Scientist: A loop tyrosine, held between three antibody side chains, marks this site on a DUF6894 family protein from Roseovarius.

The target is: MAHFYFDVNDGRKRSVDDYGVTYNIKDEAKQAAMRELSLIIRDDLPDGERANYVVTVRDETSTPIYVVMAAVMGESLLEYT

The starting antibody Fv is: VH: QVQLVQSGAEVKKPGSSVKVSCKASGGTFSGDHVSWVRQAPGQGLEWMGWINSYSGYANYAQKFQGRVIITADESSNTAYMELNSLKSEDTAVYYCAKPGDNSRSFILRRLDKRVAIWGQGTMVTVSS VL: DIVLTQTPLSLPVSLGDQASISCRSSQSLLDEDGDTFLHWYLQKPGQSPKLLIYKVSNRESGVPDRFSGSGSGTDFTLKISRVEAEDLGVYFCSQVAKGGIQTFGAGTKLELK

The two are predicted to dock like this:
């Protein structure tokens, strides 16, 4: 069992996790970071223009151990009235 | 919308213990932290601690360390706060609270570090 | 340990008045990432606290725009542009520190003259 912290950066601002989550092994924390990234894109990006997301997993010593990132970009190709 | 429903009022003698329950209704805790805050009559709010409702990991206010035990039972969607060695100054309304339930992401629910959903409160009176 | 000092402790008003409530922190609440987790709650008689403003100036959903928050560092203000009867009660500022540790101001009672 180990405790991990999940920070997020949306390309402008970093948000630091004060609460953390306990998992049996480190691989569970990595899987959670990946799952969380997809949920963040779904819930925080409703208008879909351009965003960059970085989720960083820290261990109990505040050491980064895993990072997962995504970029979302949209562009209009046609204009109608 | 998730509501937090707390157990009923209690009258206790000095030296005894109390255990207040906080049940999520209309949903689950969703792995959110559950905070406990108390308010003595005519007084302000005092944070006691929080628990991760999934893992059971808890953080306590220093004032209550050694006297408070916060637990959670995921199977019943219920969190508990037990306060031991009660004194008259422990007479208060005890609240549970959690983050708002507007995202499936626990990271997003924690970003602003606010609690938006509060239980109705449980009056605990400590008298001889 | 962070201490929040609210002034005034009691604020008598007439309906329609502007109201201003101060919260001062014993140390800066600006963190390394530029965030300030200073929140405002209203507690009406016999009710649980209700979140009004989070992170200094952001209104919680359903909160009327007559409520506004401002400030930085150690000095913060909640303003009500026109007090209505439903606004009466006790206002608390709150801050969240590392580890999810909360503290609260002592409260400001908004009451009719």
């Amino acid at each position: 069992m180990a405790h991990f912290y999940f920070d997020v950066n949306d390309g402008r601002k970093r948000s630091v996790d004060d609460y953390g989550v306990t998992y049996n092994i480190k691989d569970e924390a990595k899987q959670a970071a990946m799952r969380e990234l997809s949920l963040i894109i779904r819930d925080d990006l409703p208008d879909g223009e351009r965003a960059n997301y970085v989720v960083t997993v820290r261990d109990e010593t505040s050491t980064p151990i895993y990072v997962v990132m995504a970029a979302v970009m949209g562009e209009s190709l046609l204009e109608y009235t | 919308q998730v509501q937090l429903v707390q157990s009923g009022a209690e009258v206790k003698k000095p030296g005894s213990s109390v255990k207040v329950s906080c049940k999520a209704s209309g949903g689950t805790f969703s792995g959110d932290h559950v905070s406990w805050v108390r308010q003595a009559p005519g007084q302000g709010l005092e944070w006691m601690g929080w628990i991760n409702s999934y893992s059971g990991y808890a953080n306590y206010a220093q004032k209550f360390q050694g006297r408070v035990i916060i637990t959670a039972d995921e199977s019943s969607n219920t969190a508990y706060m037990e306060l031991n060695s009660l004194k008259s100054e422990d007479t208060a309304v005890y609240y549970c609270a959690k983050p708002g339930d507007n995202s499936r992401s626990f990271i997003l629910r924690r970003l602003d570090k606010r609690v938006a959903i509060w239980g109705q409160g449980t009056m605990v009176t400590v008298s001889s | 340990d962070i201490v929040l000092t609210q002034t005034p402790l009691s604020l008598p008003v007439s309906l329609g008045d502007q109201a201003s409530i101060s919260c001062r922190s014993s140390q800066s609440l600006l963190d390394e990432d530029g965030d300030t987790f200073l929140h405002w709650y209203l507690q009406k008689p016999g009710q649980s606290p209700k979140l009004l403003i989070y992170k200094v100036s952001n209104r919680e959903s359903g909160v009327p725009d007559r409520f506004s928050g401002s400030g930085s560092g150690t000095d913060f203000t909640l303003k009500i542009s026109r007090v209505e009867a439903e606004d009466l009660g006790v206002y608390f500022c709150s801050q969240v520190a590392k580890g999810g540790i909360q503290t609260f101001g002592a409260g400001t009672k908004l009451e009719l003259k």

H: and L: denote the binder's heavy and light chains, each numbered sequentially. Unprefixed residues are the target's.

Colleague: That tyrosine is Tyr19, met by H:His33, H:Trp50 and H:Arg110. All structures and outcomes here are predictions, untested by experiment.

Scientist: In CDR-H3, H:Phe106 lies against Phe6, Val21 and Glu36, and H:Ile107 against Phe6, Val8, Glu36, Ile40 and Val55. Does H:Phe106Val/H:Ile107Trp improve binding?

Colleague: No, predicted binding is far worse, with no reliable placement. Shrinking one side chain while enlarging its neighbour probably spoils the fit to this largely hydrophobic patch.

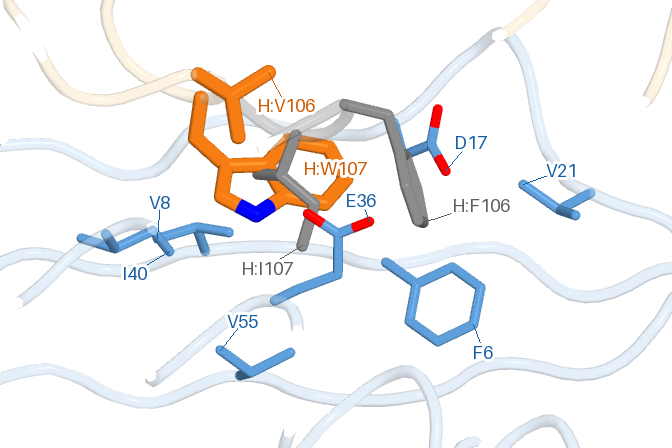
H:Phe106Val/H:Ile107Trp, with old side chains gray, new ones orange, and target residues including Phe6, Val8 and Glu36 blue. Dashes in these pictures mark polar contacts in a single prediction; only those that persist from model to model count as bonds in the text.

Scientist: H:Tyr57 rests on His3, and H:Ile107 on that patch. Is H:Tyr57Arg/H:Ile107Met tighter or looser than the baseline?

Colleague: Much looser in the prediction, which finds no convincing complex. Losing either the aromatic ring or isoleucine's branched shape could be responsible.

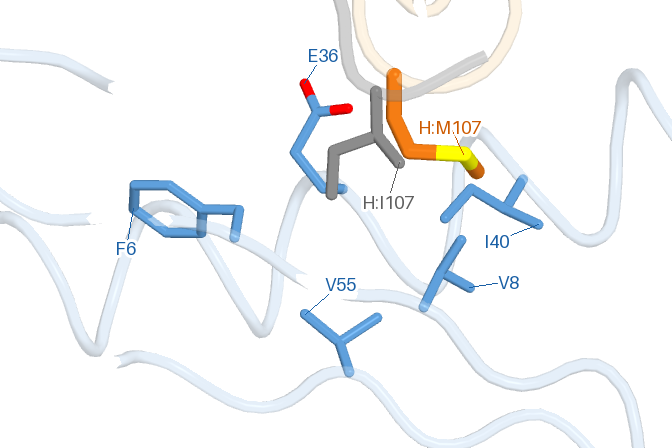
H:Ile107Met overlaid on the earlier pose, near Phe6, Val8 and Ile40.

Scientist: H:Leu111 grazes Val8 and Ser15, while L:Gln102 has no lasting target contact. Is H:Leu111Ser/L:Gln102Met predicted to bind more strongly?

Colleague: Yes, and it becomes the baseline. Serine only brushes Ser15, methionine makes no consistent contact, and some nearby packing is lost. The contacts don't explain the gain, and neither substitution can be credited alone.

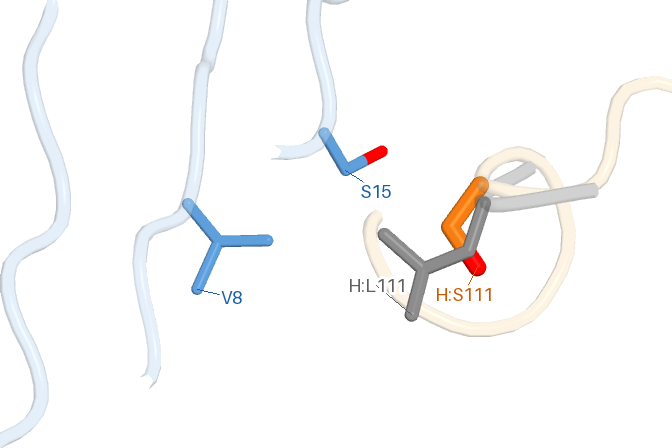
H:Leu111Ser beside Val8 and Ser15.

Scientist: H:Gly31, in CDR-H1, has no regular target partner. Does H:Gly31Tyr make the binder stick better?

Colleague: Yes, modelled binding improves, so it is kept. The tyrosine has no stable contact in this mutant either. H:Arg110 gains packing against Asp17 while other contacts drop away, leaving the cause unclear.

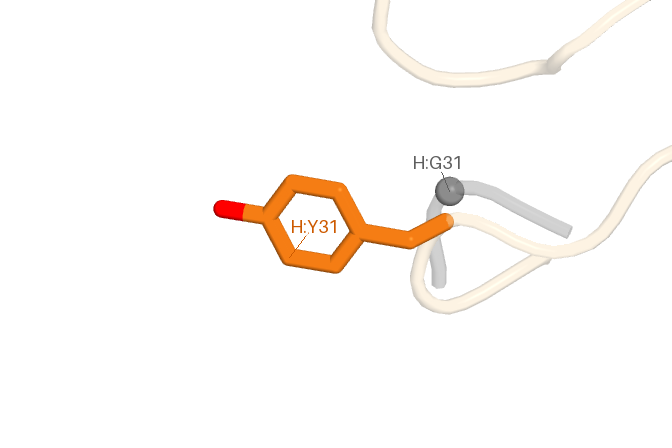
H:Gly31Tyr, with no target residue close enough to draw.

Scientist: H:Ser55, in CDR-H2, sits against Thr22 and hydrogen-bonds to its backbone. Is H:Ser55Asp tighter or looser?

Colleague: Tighter, by prediction, and it joins the baseline. Aspartate keeps those contacts and also bonds to Thr22's side chain, while H:Tyr31 gains a hydrogen bond to Tyr23. The carboxylate probably helps by engaging backbone and hydroxyl together.

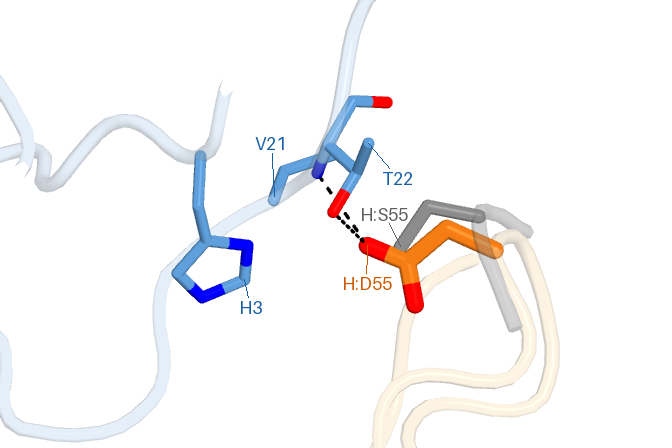
H:Ser55Asp with His3, Val21 and Thr22.

Scientist: H:Arg104 touches Leu39 on the target's helix, lies near the similarly charged Arg42, and bonds through its backbone to Asp43. Is H:Arg104Ser expected to bind more strongly?

Colleague: No, it appears comparable, so arginine stays. Serine keeps the backbone bond and adds hydrogen bonds to Arg42 and Asp43. Those bonds and reduced repulsion may just offset the lost packing.

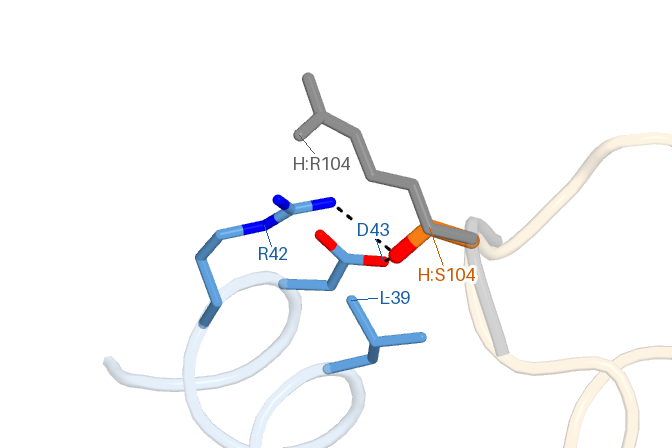
H:Arg104Ser with Leu39, Arg42 and Asp43.

Scientist: H:Ser111 only brushes Ser15. Does H:Ser111Ala improve binding?

Colleague: No, computed binding stays roughly where it was, and serine remains. Alanine makes the same glancing contact, suggesting the hydroxyl contributes little.

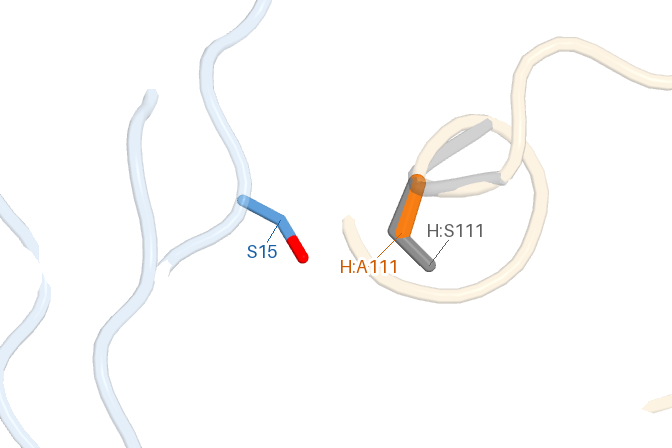
H:Ser111Ala beside Ser15.

Scientist: H:Asp55 bonds to Thr22, and L:Gly100, in CDR-L3, skims Asp18 and Tyr19. Is H:Asp55Ala/L:Gly100Ile tighter or looser?

Colleague: It is predicted to be far looser, without a dependable bound arrangement. Alanine cannot make the carboxylate's hydrogen bonds, and isoleucine may crowd the target loop, but their effects can't be separated.

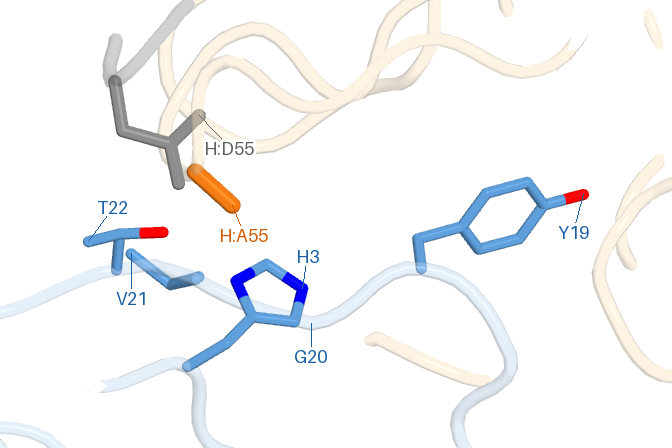
H:Asp55Ala overlaid on the earlier pose, near Gly20, Val21 and Thr22.

Scientist: H:Leu108 leans on Ile40, and H:Ser111 grazes Ser15. Is H:Leu108Pro/H:Ser111Phe predicted to bind more strongly?

Colleague: No, it appears much weaker. Proline now meets Asp17 and Tyr19, phenylalanine also meets Tyr19, and H:Arg110 pairs with Asp43. Such different partners suggest that CDR-H3 is displaced, whether by proline's rigidity, phenylalanine's bulk or both.

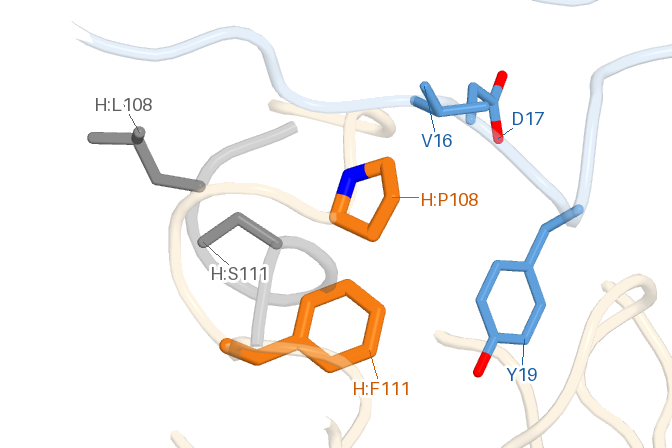
H:Leu108Pro/H:Ser111Phe near Val16, Asp17 and Tyr19, with the old binder overlaid on the new pose.

Scientist: H:Ser105 hydrogen-bonds to Glu36 on the helix. Does H:Ser105His make the binder stick better?

Colleague: No, modelled binding is far worse. Histidine lies against Leu39, Ile40 and Asp43, bonding to Asp43 instead, and H:Phe106 loses its backbone bond to Glu36. Serine's small size and hydroxyl probably let the loop settle closely onto that glutamate.

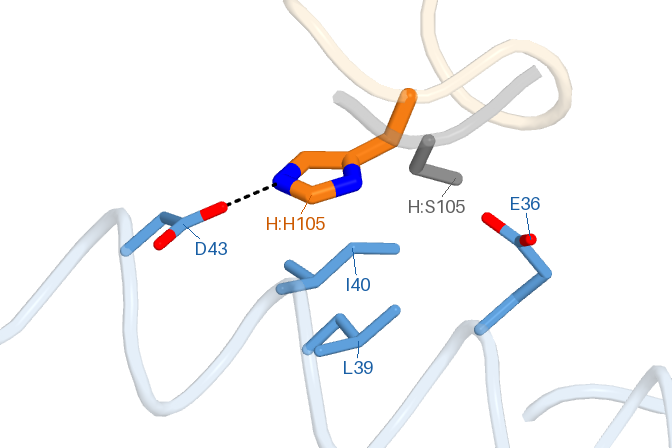
H:Ser105His with Glu36, Leu39, Ile40 and Asp43.

Scientist: H:Leu108 contacts Ile40, and L:Asp33, in CDR-L1, forms a salt bridge with Arg14. Is H:Leu108Val/L:Asp33Thr tighter or looser?

Colleague: Neither; predicted affinity is close to the baseline, which stands. Valine still reaches Ile40, and threonine rests against Arg14 and Val16. That packing, with new links from H:Tyr31 to Arg35 and H:Arg104 to Asp43, may compensate for the lost bridge.

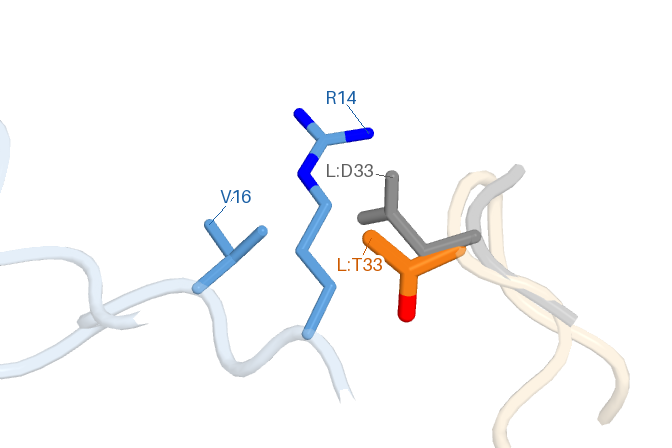
L:Asp33Thr with Arg14 and Val16.

Scientist: H:Lys113, in CDR-H3, lies against Asp18 in a salt bridge. Is H:Lys113Arg expected to bind more strongly?

Colleague: No, it appears comparable, so lysine stays. Arginine touches Asp18 and Tyr19 without the bridge, while H:Ile107 and L:Gly99 gain backbone bonds to Glu36 and Asp18 respectively. The trade seems even.

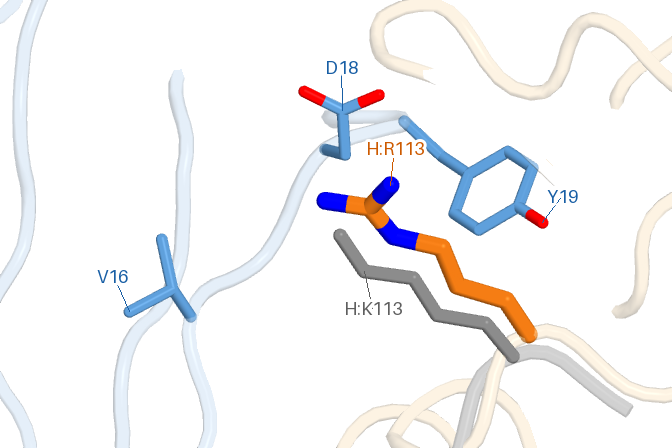
H:Lys113Arg with Val16, Asp18 and Tyr19.

Scientist: H:Phe106 covers Phe6 and Val21 and bonds through its backbone to Glu36; L:Gly100 skims Asp18 and Tyr19. Does H:Phe106Pro/L:Gly100Ser improve binding?

Colleague: No, computed binding is much worse, and no trustworthy orientation emerges. Proline lacks both the aromatic ring and a backbone NH, a plausible cause, though the serine may contribute.

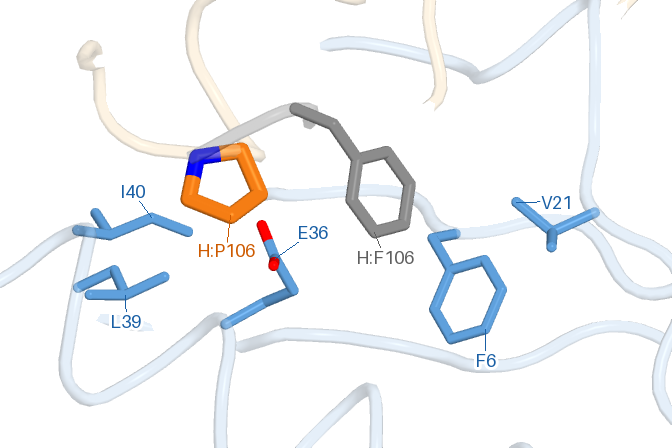
H:Phe106Pro overlaid on the earlier pose, near Phe6, Val21 and Glu36.

Scientist: L:Ala97, in CDR-L3, hardly reaches Asp18. Is L:Ala97Arg tighter or looser?

Colleague: Neither; modelled affinity is about the same, and alanine stays. Arginine remains marginal to Asp18, so its charge apparently finds no partner.

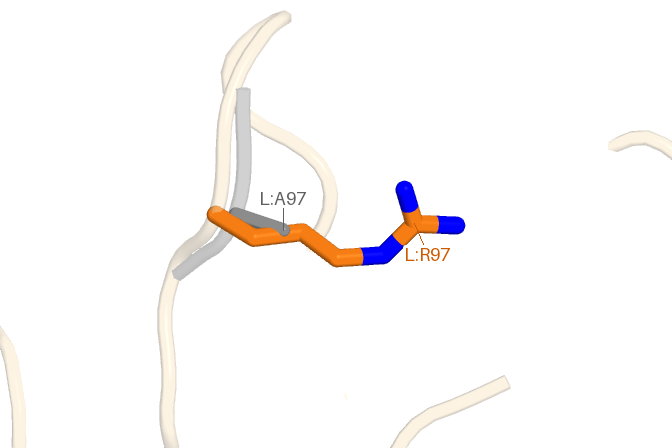
L:Ala97Arg, with no target residue close enough to draw.

Scientist: H:Ser103, in CDR-H3, now only brushes Asp43. Is H:Ser103Leu predicted to bind more strongly?

Colleague: No, it appears comparable and isn't kept. Leucine settles against Asp43, and H:Ser105 gains helix contacts. A hydrophobic side chain probably earns little beside a carboxylate.

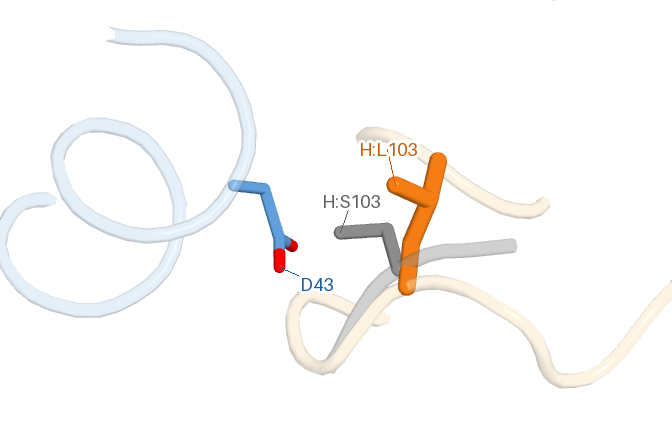
H:Ser103Leu beside Asp43.

Scientist: H:Asp55 hydrogen-bonds to Thr22, and H:Ser105 to Glu36. Does H:Asp55Gly/H:Ser105Leu make the binder stick better?

Colleague: No, predicted binding falls sharply. Glycine scarcely reaches Thr22, and leucine presses against Glu36, Leu39 and Ile40 without serine's bond. New contacts apparently cannot replace the lost hydrogen bonds, though each substitution's share is unknown.

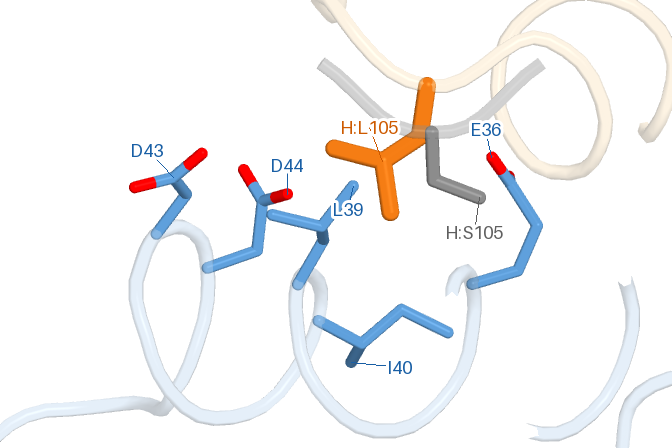
H:Ser105Leu near Glu36, Leu39 and Ile40.

Scientist: L:Lys98, in CDR-L3, grazes Asp18. Is L:Lys98Arg tighter or looser?

Colleague: Neither; computed affinity roughly matches the baseline, so lysine remains. Arginine also just grazes Asp18, and keeping the same charge at the periphery probably changes little.

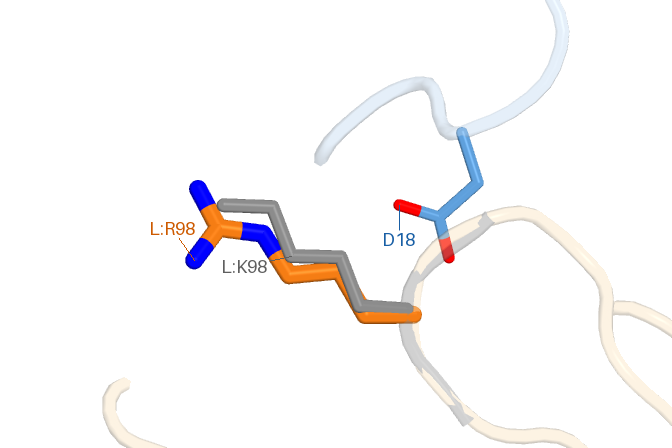
L:Lys98Arg beside Asp18.

Scientist: Which design comes out best overall?

Colleague: The mutant carrying H:Gly31Tyr/H:Ser55Asp/H:Leu111Ser/L:Gln102Met, which has a confidently modelled interface and is predicted to bind far better than the start.

Its sequence is: VH: QVQLVQSGAEVKKPGSSVKVSCKASGGTFSYDHVSWVRQAPGQGLEWMGWINSYDGYANYAQKFQGRVIITADESSNTAYMELNSLKSEDTAVYYCAKPGDNSRSFILRRSDKRVAIWGQGTMVTVSS VL: DIVLTQTPLSLPVSLGDQASISCRSSQSLLDEDGDTFLHWYLQKPGQSPKLLIYKVSNRESGVPDRFSGSGSGTDFTLKISRVEAEDLGVYFCSQVAKGGIMTFGAGTKLELK

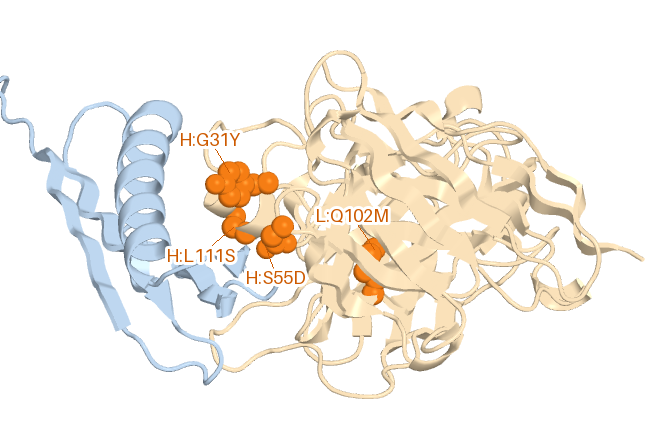
The final complex, with the target pale blue, the binder pale orange and side chains that differ from the start as orange spheres.

Scientist: What does this target want from a binder?

Colleague: The predictions favor a CDR-H3 with small, hydrogen-bonding H:Ser105 at Glu36, aromatic H:Phe106 and branched H:Ile107 on the patch around Phe6, and an aliphatic residue at H:108 against Ile40. The evidence for H:106 to H:108 comes from contacts and paired substitutions only.

They also favor aspartate at H:55 to engage Thr22, and tyrosine at H:31, which meets Val21 and Tyr23 in the final model. Serine or alanine suits H:111. Around Tyr19, the design retains the rings of H:His33 and H:Trp50, with positive H:Arg110 and H:Lys113 facing Asp17 and Asp18, although of these only H:113 is varied.

The predictions argue against bulk at H:105 and, less certainly, against reshaping H:106 or H:107, putting proline at H:106 or H:108, removing the H:55 carboxylate or enlarging L:Gly100. Peripheral arginines in CDR-L3 bring no expected gain.